# Reading a nanobody interface, one mutant at a time

The target is a ribosomal protein L7Ae family protein from Candidatus Cloacimonadota.

Target sequence: MNPKILTLMQFARKAGKLVSGFNACERAIDKKDIFLLILALDSSERTREKMKKMAANSGISTSVIETGSQAEISSALGLPLTGVFGIKDKNFAGKIMEYWLSDTERRRH

Starting nanobody, numbered sequentially along the chain: EVQLVESGGGLVQTGDSLRLSCAASGSPFKNFAVAWFRQAPGKQRELVARVIVGDLITYADFAKVRFTISRDTAKQTVYLQMSSLRPEDTAVYYCAVFYASDTYWGQGTQVTVSS

Modelled complex:
Amino acid sequence: MNPKILTLMQFARKAGKLVSGFNACERAIDKKDIFLLILALDSSERTREKMKKMAANSGISTSVIETGSQAEISSALGLPLTGVFGIKDKNFAGKIMEYWLSDTERRRH
Amino acid sequence: EVQLVESGGGLVQTGDSLRLSCAASGSPFKNFAVAWFRQAPGKQRELVARVIVGDLITYADFAKVRFTISRDTAKQTVYLQMSSLRPEDTAVYYCAVFYASDTYWGQGTQVTVSS
Repeated sequence: MNPKILTLMQFARKAGKLVSGFNACERAIDKKDIFLLILALDSSERTREKMKKMAANSGISTSVIETGSQAEISSALGLPLTGVFGIKDKNFAGKIMEYWLSDTERRRH
Repeated sequence: EVQLVESGGGLVQTGDSLRLSCAASGSPFKNFAVAWFRQAPGKQRELVARVIVGDLITYADFAKVRFTISRDTAKQTVYLQMSSLRPEDTAVYYCAVFYASDTYWGQGTQVTVSS
């Protein structure tokens, strides 16, 4: 996982702009509060598919990325183990997306 | 599944303007990150402009003043308006979209700027 993404998630949490866990993210999507969902790669296929579907049907343009592991992300955030995270701030979401896209574009080779 | 078709490239002179279009077919792309990239001969592909999280726009430094990215969700189309073109803007321009783990690229459209 790109350490710059992890650092930005830590900053988002300190700023009160991160939600974690399936139920909390589901509620935040319903309130149109989530600009970016981050799904751990070792989350179940069912969980990832459900979150992607909810993001696609949200009332705002919620982006989705899949990166990292549940343990890696949860430990770095000091949170109970989970594979589902939401970013409630457009600028944090944008910066995370830029690093993820940069890495994804390099891996296209 | 998304298919992308770029158009609007061509041969122009220094100082000209040109509008590139990228038509998306398949799934609605309002939730996708959308971007224009360019690749000059012998160079690495580089970002030109990106729209992410619906409406957050980022430009490369060389594009900030002269280029404008936009989209028309009703037409499922992304645009790159280029003005004050220079010979160093000569490249193949690619449209790309990104969602979750999926990445889609167009075939590219050639832009050639003569002195």

All structures and binding effects here are a computer model's predictions, not experimental observations.

## Mutant 1

What R to S at position 50 (CDR2) and Y to E at position 99 (CDR3) do to predicted binding is weaken it greatly. In the starting binder, R50 lies against the target's L101 and forms a salt bridge with E105 on the same helix. Binder Y99 rests on target V64 and hydrogen-bonds to the backbone of K52.

The mutant cannot be placed reliably on the target. Serine lacks arginine's reach and charge, and glutamate puts a charge where an aromatic ring met a hydrophobic side chain, so either could be responsible. We keep the starting design.

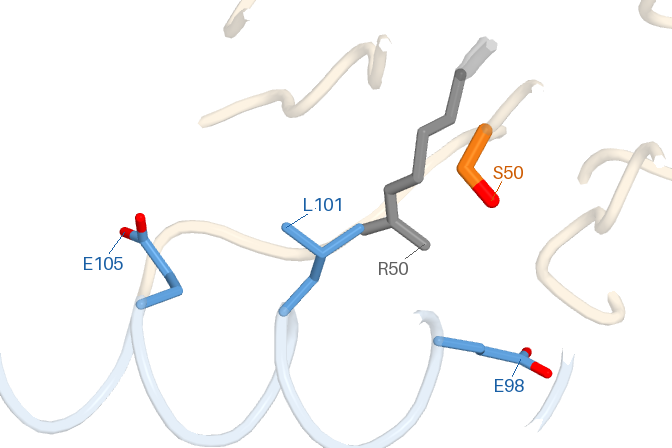
R to S at binder position 50 near target E98, L101 and E105, with the old side chain gray, the new one orange and target residues blue. Here and below, any dashes link polar atoms that lie close in one sampled model; only those that persist from model to model count as bonds in the text.

## Mutant 2

Engineered into the best design so far, R to K at position 50 is predicted to loosen binding. Lysine touches the target's E98 but gives up arginine's contacts with L101 and E105. The salt bridge from binder D55 to target K90 also disappears.

Positive charge alone is evidently not enough. Arginine's longer reach and broad guanidinium group probably suit this acidic helix better, and it stays.

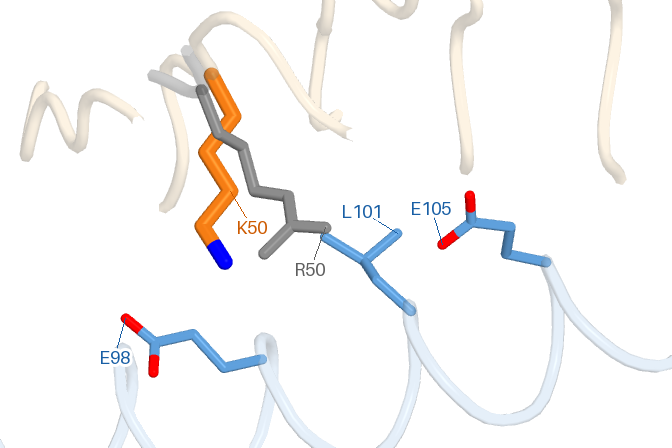
R to K at binder position 50, with target E98, L101 and E105.

## Mutant 3

The verdict on G to W at position 54 (CDR2) with F to Y at position 98 (CDR3): the pair seems to hurt predicted binding. Binder G54 only grazes target S61, and the much larger tryptophan finds no stable partner.

Binder F98 lies against the target's W100, L101 and E105. Tyrosine keeps L101 and hydrogen-bonds to E105, but loses W100. Next door, binder Y99 lets go of target K52 and V64, suggesting that CDR3 has shifted. We cannot separate the two changes, and neither is kept.

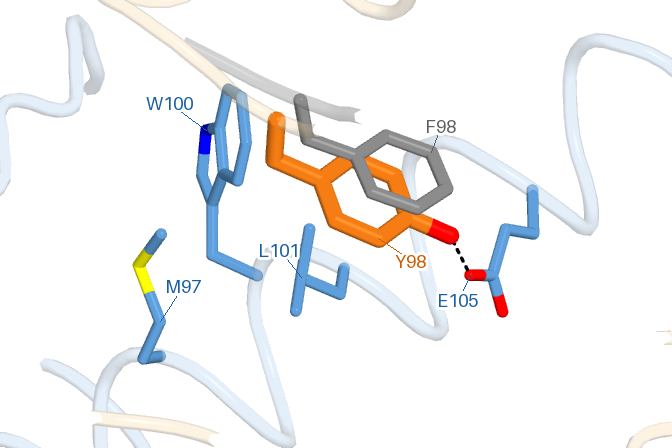
F to Y at binder position 98, with target M97, W100, L101 and E105.

## Mutant 4

What G to A at position 54 and A to G at position 100 (CDR3) do to predicted binding is leave it about as it is. The new methyl group at 54 reaches target F35 and K90, while the neighboring binder D55 loses its salt bridge to K90.

Binder A100 touches target K52 and V64 and hydrogen-bonds to V64, backbone to backbone. Glycine gives up the packing but bonds to the backbones of V64 and E66. Such pairing with a strand needs no side chain, which may explain the tolerance. The starting design remains our reference.

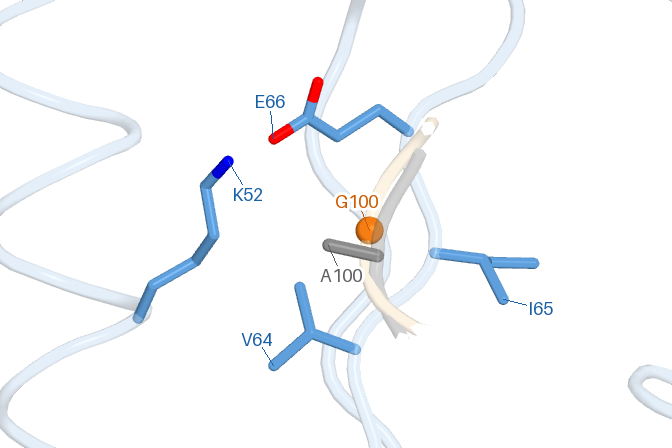
A to G at binder position 100, with target K52, V64, I65 and E66.

## Mutant 5

Introduced into the best design so far, S to K at position 101 (CDR3) tightens predicted binding. Serine's hydrogen bond to target E66 becomes a salt bridge, although the lysine also approaches the like-charged target R48.

Contacts shift elsewhere too: binder P28 and K30 engage target A56, and binder V53 meets target M97, while CDR3 loses some contact with target K52. The charge pairing plausibly helps, perhaps along with this resettling. K101 is carried forward.

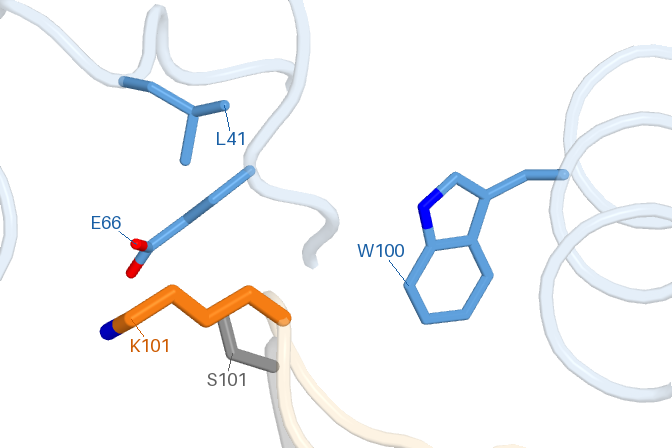
S to K at binder position 101, with target L41, E66 and W100.

## Mutant 6

Our note on G to A at position 54, now made alone: it seems not to matter for predicted binding. Alanine again touches target F35 and K90, and again the salt bridge from binder D55 to K90 goes. A little hydrophobic contact apparently offsets a lost charge pair. We retain glycine.

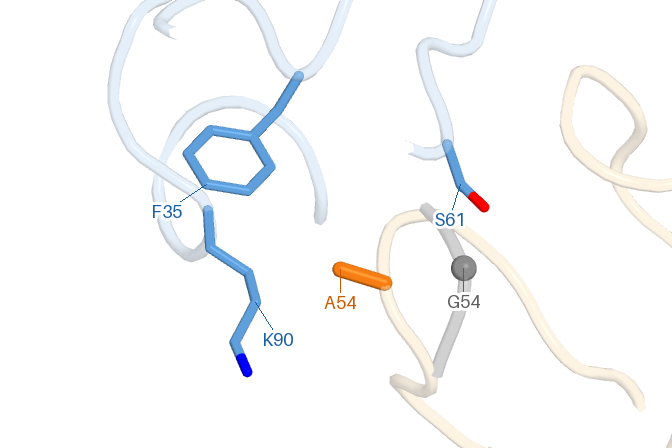
G to A at binder position 54, with target F35, S61 and K90.

## Mutant 7

What N to S at position 31 (CDR1) does to predicted binding is strengthen it. In the best design so far, asparagine hydrogen-bonds to the backbones of target A55 and T62 and leans against T62. Serine keeps just the T62 hydrogen bond, while binder V53 gains a backbone hydrogen bond to target S63.

A smaller polar side chain may let the neighboring loops sit more comfortably against the target's strand. S31 is carried forward.

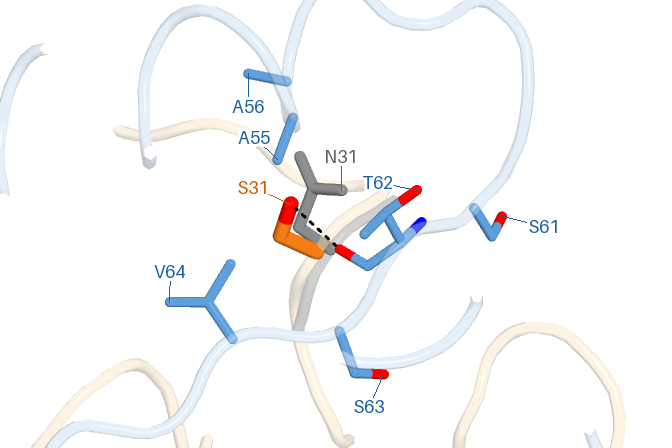
N to S at binder position 31, with target A55, A56 and S61 through V64.

## Mutant 8

Built into the best design so far, Y to K at position 99 and A to G at position 100 are predicted to loosen binding sharply. Binder Y99 had been resting against target K52 and V64, with binder A100 paired to the backbones of V64 and E66. The model now finds no trustworthy binding arrangement.

Glycine at 100 was tolerated in mutant 4, so suspicion falls on the lysine, which removes the ring and could repel target K52. That change is not tested alone, however. Both are dropped.

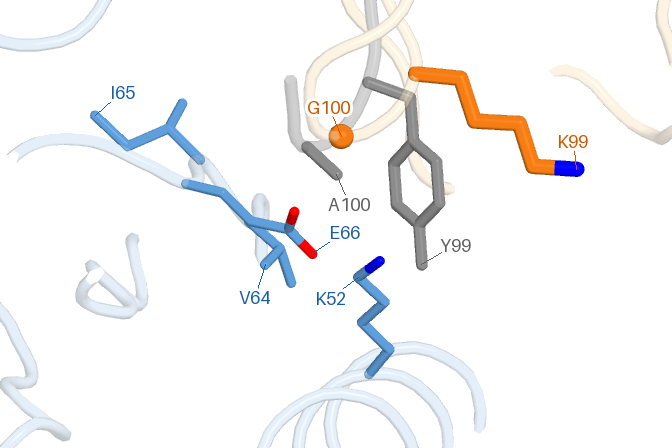
Y to K at binder position 99 and A to G at 100, with target K52, V64, I65 and E66.

## Mutant 9

The verdict on R to Q at position 50 with G to A at position 54: they seem to hurt predicted binding badly. By now binder R50 forms salt bridges with target E98 and E105 and lies against L101. Neutral, shorter glutamine only brushes E98 and L101.

Binder A54 makes its familiar trade, meeting target F35 and K90 as the D55 salt bridge is lost. Since that was neutral in mutant 6, losing arginine is the likelier cause. Neither change is kept.

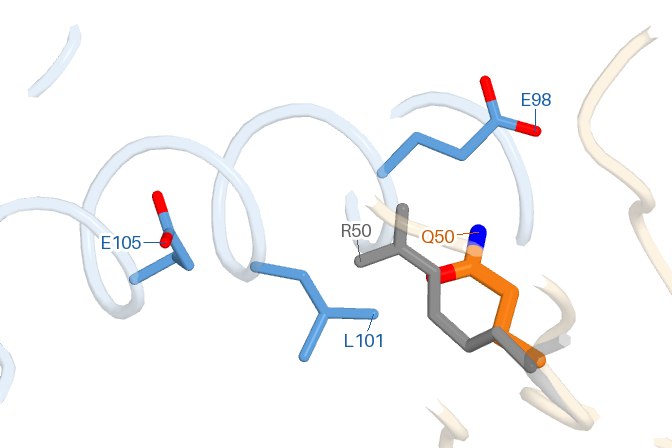
R to Q at binder position 50, with target E98, L101 and E105.

## Mutant 10

What R to I at position 50 and D to S at position 55 (CDR2) do to predicted binding is weaken it severely. No dependable complex emerges. Isoleucine might suit the target's L101, but it cannot pair with E98 or E105, and serine cannot replace aspartate's salt bridge to target K90.

CDR2 thus loses complementary charges of both signs, and we cannot apportion the blame. R50 and D55 stay.

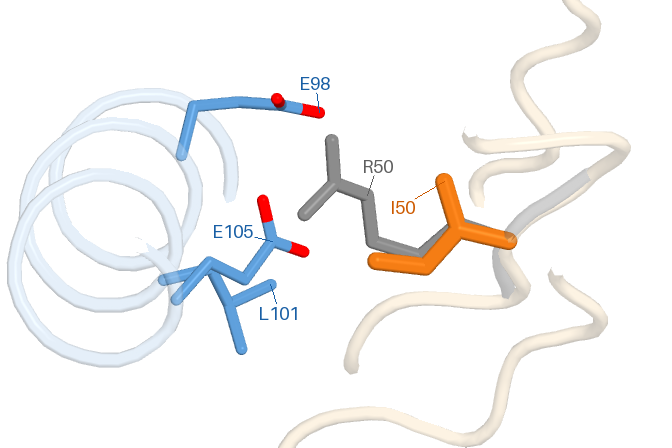
R to I at binder position 50, with the mutant laid onto the earlier design's pose beside target E98, L101 and E105.

## Mutant 11

Engineered into the best design so far, P to A at position 28 and K to R at position 30, both in CDR1, tighten predicted binding. Alanine largely gives up proline's contact with target A56. Lysine had only skimmed the target's loop from G59 to T62, whereas arginine lies against G59 and hydrogen-bonds to its backbone.

The binder's framework residue R71 also gains a hydrogen bond to target S61, although binder A33 and T58 lose their contacts with the target's helix. A firmer hold on the loop may explain the gain, but neither change can claim it alone. Both are carried forward.

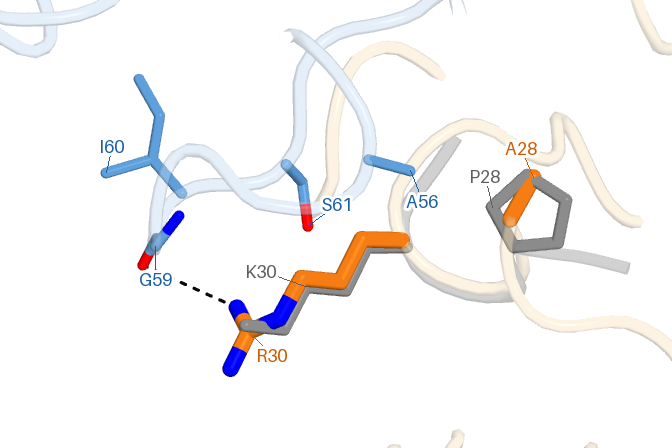
P to A at binder position 28 and K to R at 30, with target A56, G59, I60 and S61.

## Mutant 12

Our note on I to L at position 52 (CDR2) with G to A at position 54: they seem to hurt predicted binding. Isoleucine fits against target G94 and E98. Leucine, branched differently, contacts target L101 instead, and binder R50 loses its own contact there.

Binder A54 touches target K90, the D55 salt bridge goes again, and binder V53 loses its backbone bond to target S63. Either change could be unsettling CDR2, and we keep neither.

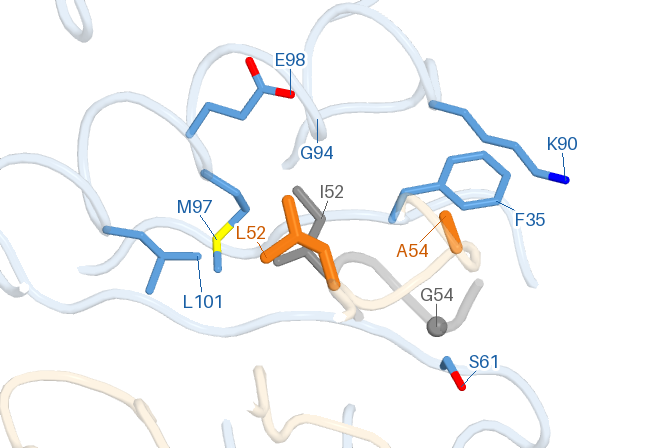
I to L at binder position 52 and G to A at 54, with target F35, S61, K90, G94, M97, E98 and L101.

## Mutant 13

What S to F at position 31 does to predicted binding is weaken it greatly. Phenylalanine reaches target A56, but its ring cannot make serine's hydrogen bond to the target's T62 backbone. Binder V53, L56 and R71 also lose their contacts with target S63, K90 and S61, respectively.

Some helix contacts return, but they do not compensate. With mutant 7, this suggests a tight site that favors a small hydrogen-bonding side chain. S31 stays.

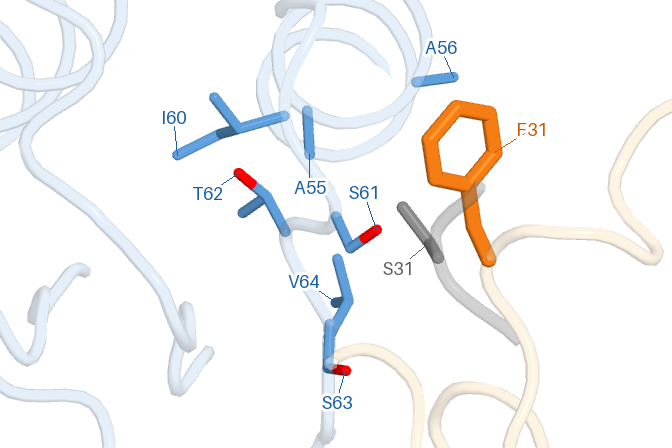
S to F at binder position 31, with target A55, A56 and I60 through V64.

## Mutant 14

Introduced alone into the best design so far, G to A at position 54 loosens predicted binding. As before, alanine meets target F35 and K90 at the expense of binder D55's salt bridge. This time binder L56 also loses contact with K90, which may tip the balance.

Compare mutant 6: a change that is neutral in one background can be costly in another. Glycine stays.

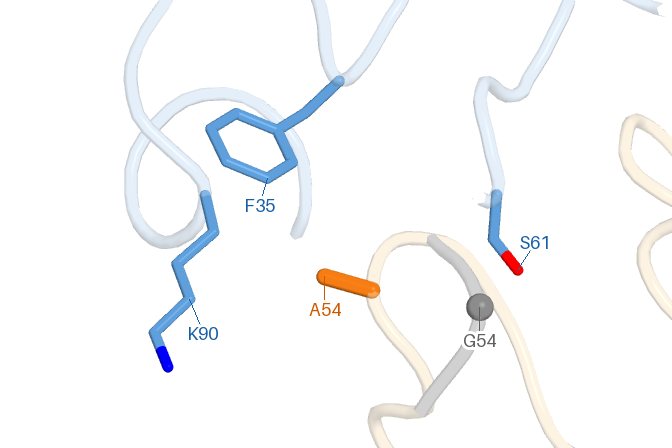
G to A at binder position 54, with target F35, S61 and K90.

## Mutant 15

The verdict on R to N at position 30 with F to G at position 98: they seem to help predicted binding. Asparagine hydrogen-bonds to the backbone of target I60, replacing arginine's bond to G59. Glycine gives up nearly all of phenylalanine's contact with target W100, L101, T104 and E105.

Binder A33 regains target L101, and binder V53 reaches target K90, but binder K101 loses its salt bridge to target E66. The contacts do not readily explain the improvement. Removing the ring may let CDR3 settle differently, though neither change is isolated. Both are carried forward.

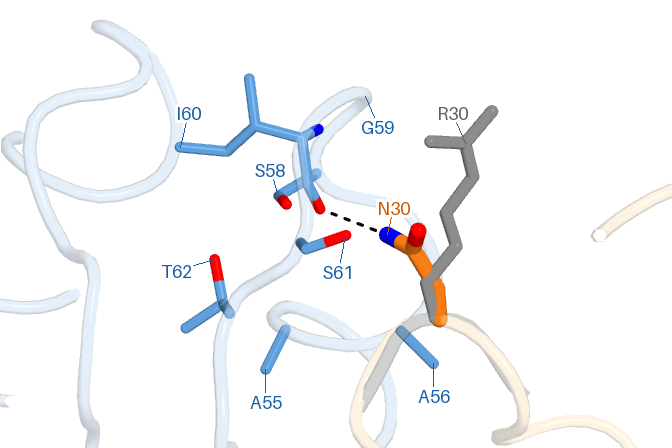
R to N at binder position 30, with target A55, A56 and S58 through T62.

## Mutant 16

What L to D at position 56 (CDR2) does to predicted binding is weaken it greatly. Leucine lies against target K90. Aspartate still touches that lysine but forms no salt bridge, despite the opposite charge.

Farther away, binder A33 and R50 lose target L101, and R50 loses its salt bridge to E105. A second acid beside binder D55 may disturb how CDR2 sits on the helix. L56 stays.

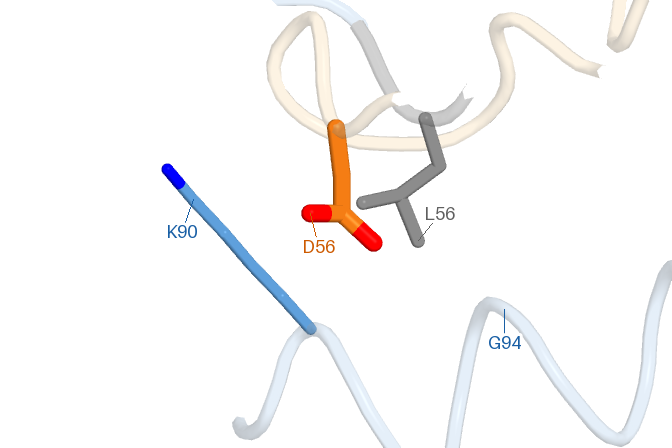
L to D at binder position 56, with target K90 and G94.

## The resulting design

Mutant 15 is the best overall, with a confidently modelled interface and predicted binding far better than at the start. It carries P to A at position 28, K to N at 30, N to S at 31, F to G at 98 and S to K at 101.

Final sequence: EVQLVESGGGLVQTGDSLRLSCAASGSAFNSFAVAWFRQAPGKQRELVARVIVGDLITYADFAKVRFTISRDTAKQTVYLQMSSLRPEDTAVYYCAVGYAKDTYWGQGTQVTVSS

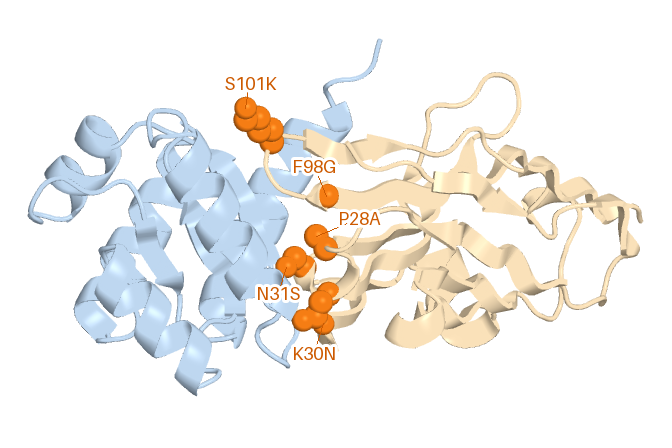
The final complex, with the target pale blue, the binder pale orange and side chains that differ from the start as orange spheres.

## What this target wants

Along the target helix from K90 to E105, the predictions favor complementary charges surrounded by hydrophobic contact. Binder R50 pairs with target E105 and lies against L101, and every mutant replacing it fares worse. Binder D55 pairs with target K90, while binder I52, V53 and L56 cover the surface around K90 and G94. Glycine is the safest choice at binder position 54.

At the target's I60 to T62 loop, the predictions favor hydrogen bonding from compact binder residues, N30 and S31, supported by framework R71. Along the following strand, they favor binder Y99 against target V64, backbone pairing from binder A100, and lysine at 101 beside target E66, even though that salt bridge does not persist. Binder D102 adds a salt bridge to target R107, and position 98 does not need a ring.

The predictions argue against a bulky ring at binder position 31, aspartate at 56 and any tested substitute for R50. Charged residues at 99 also look risky, though they appear only alongside other changes.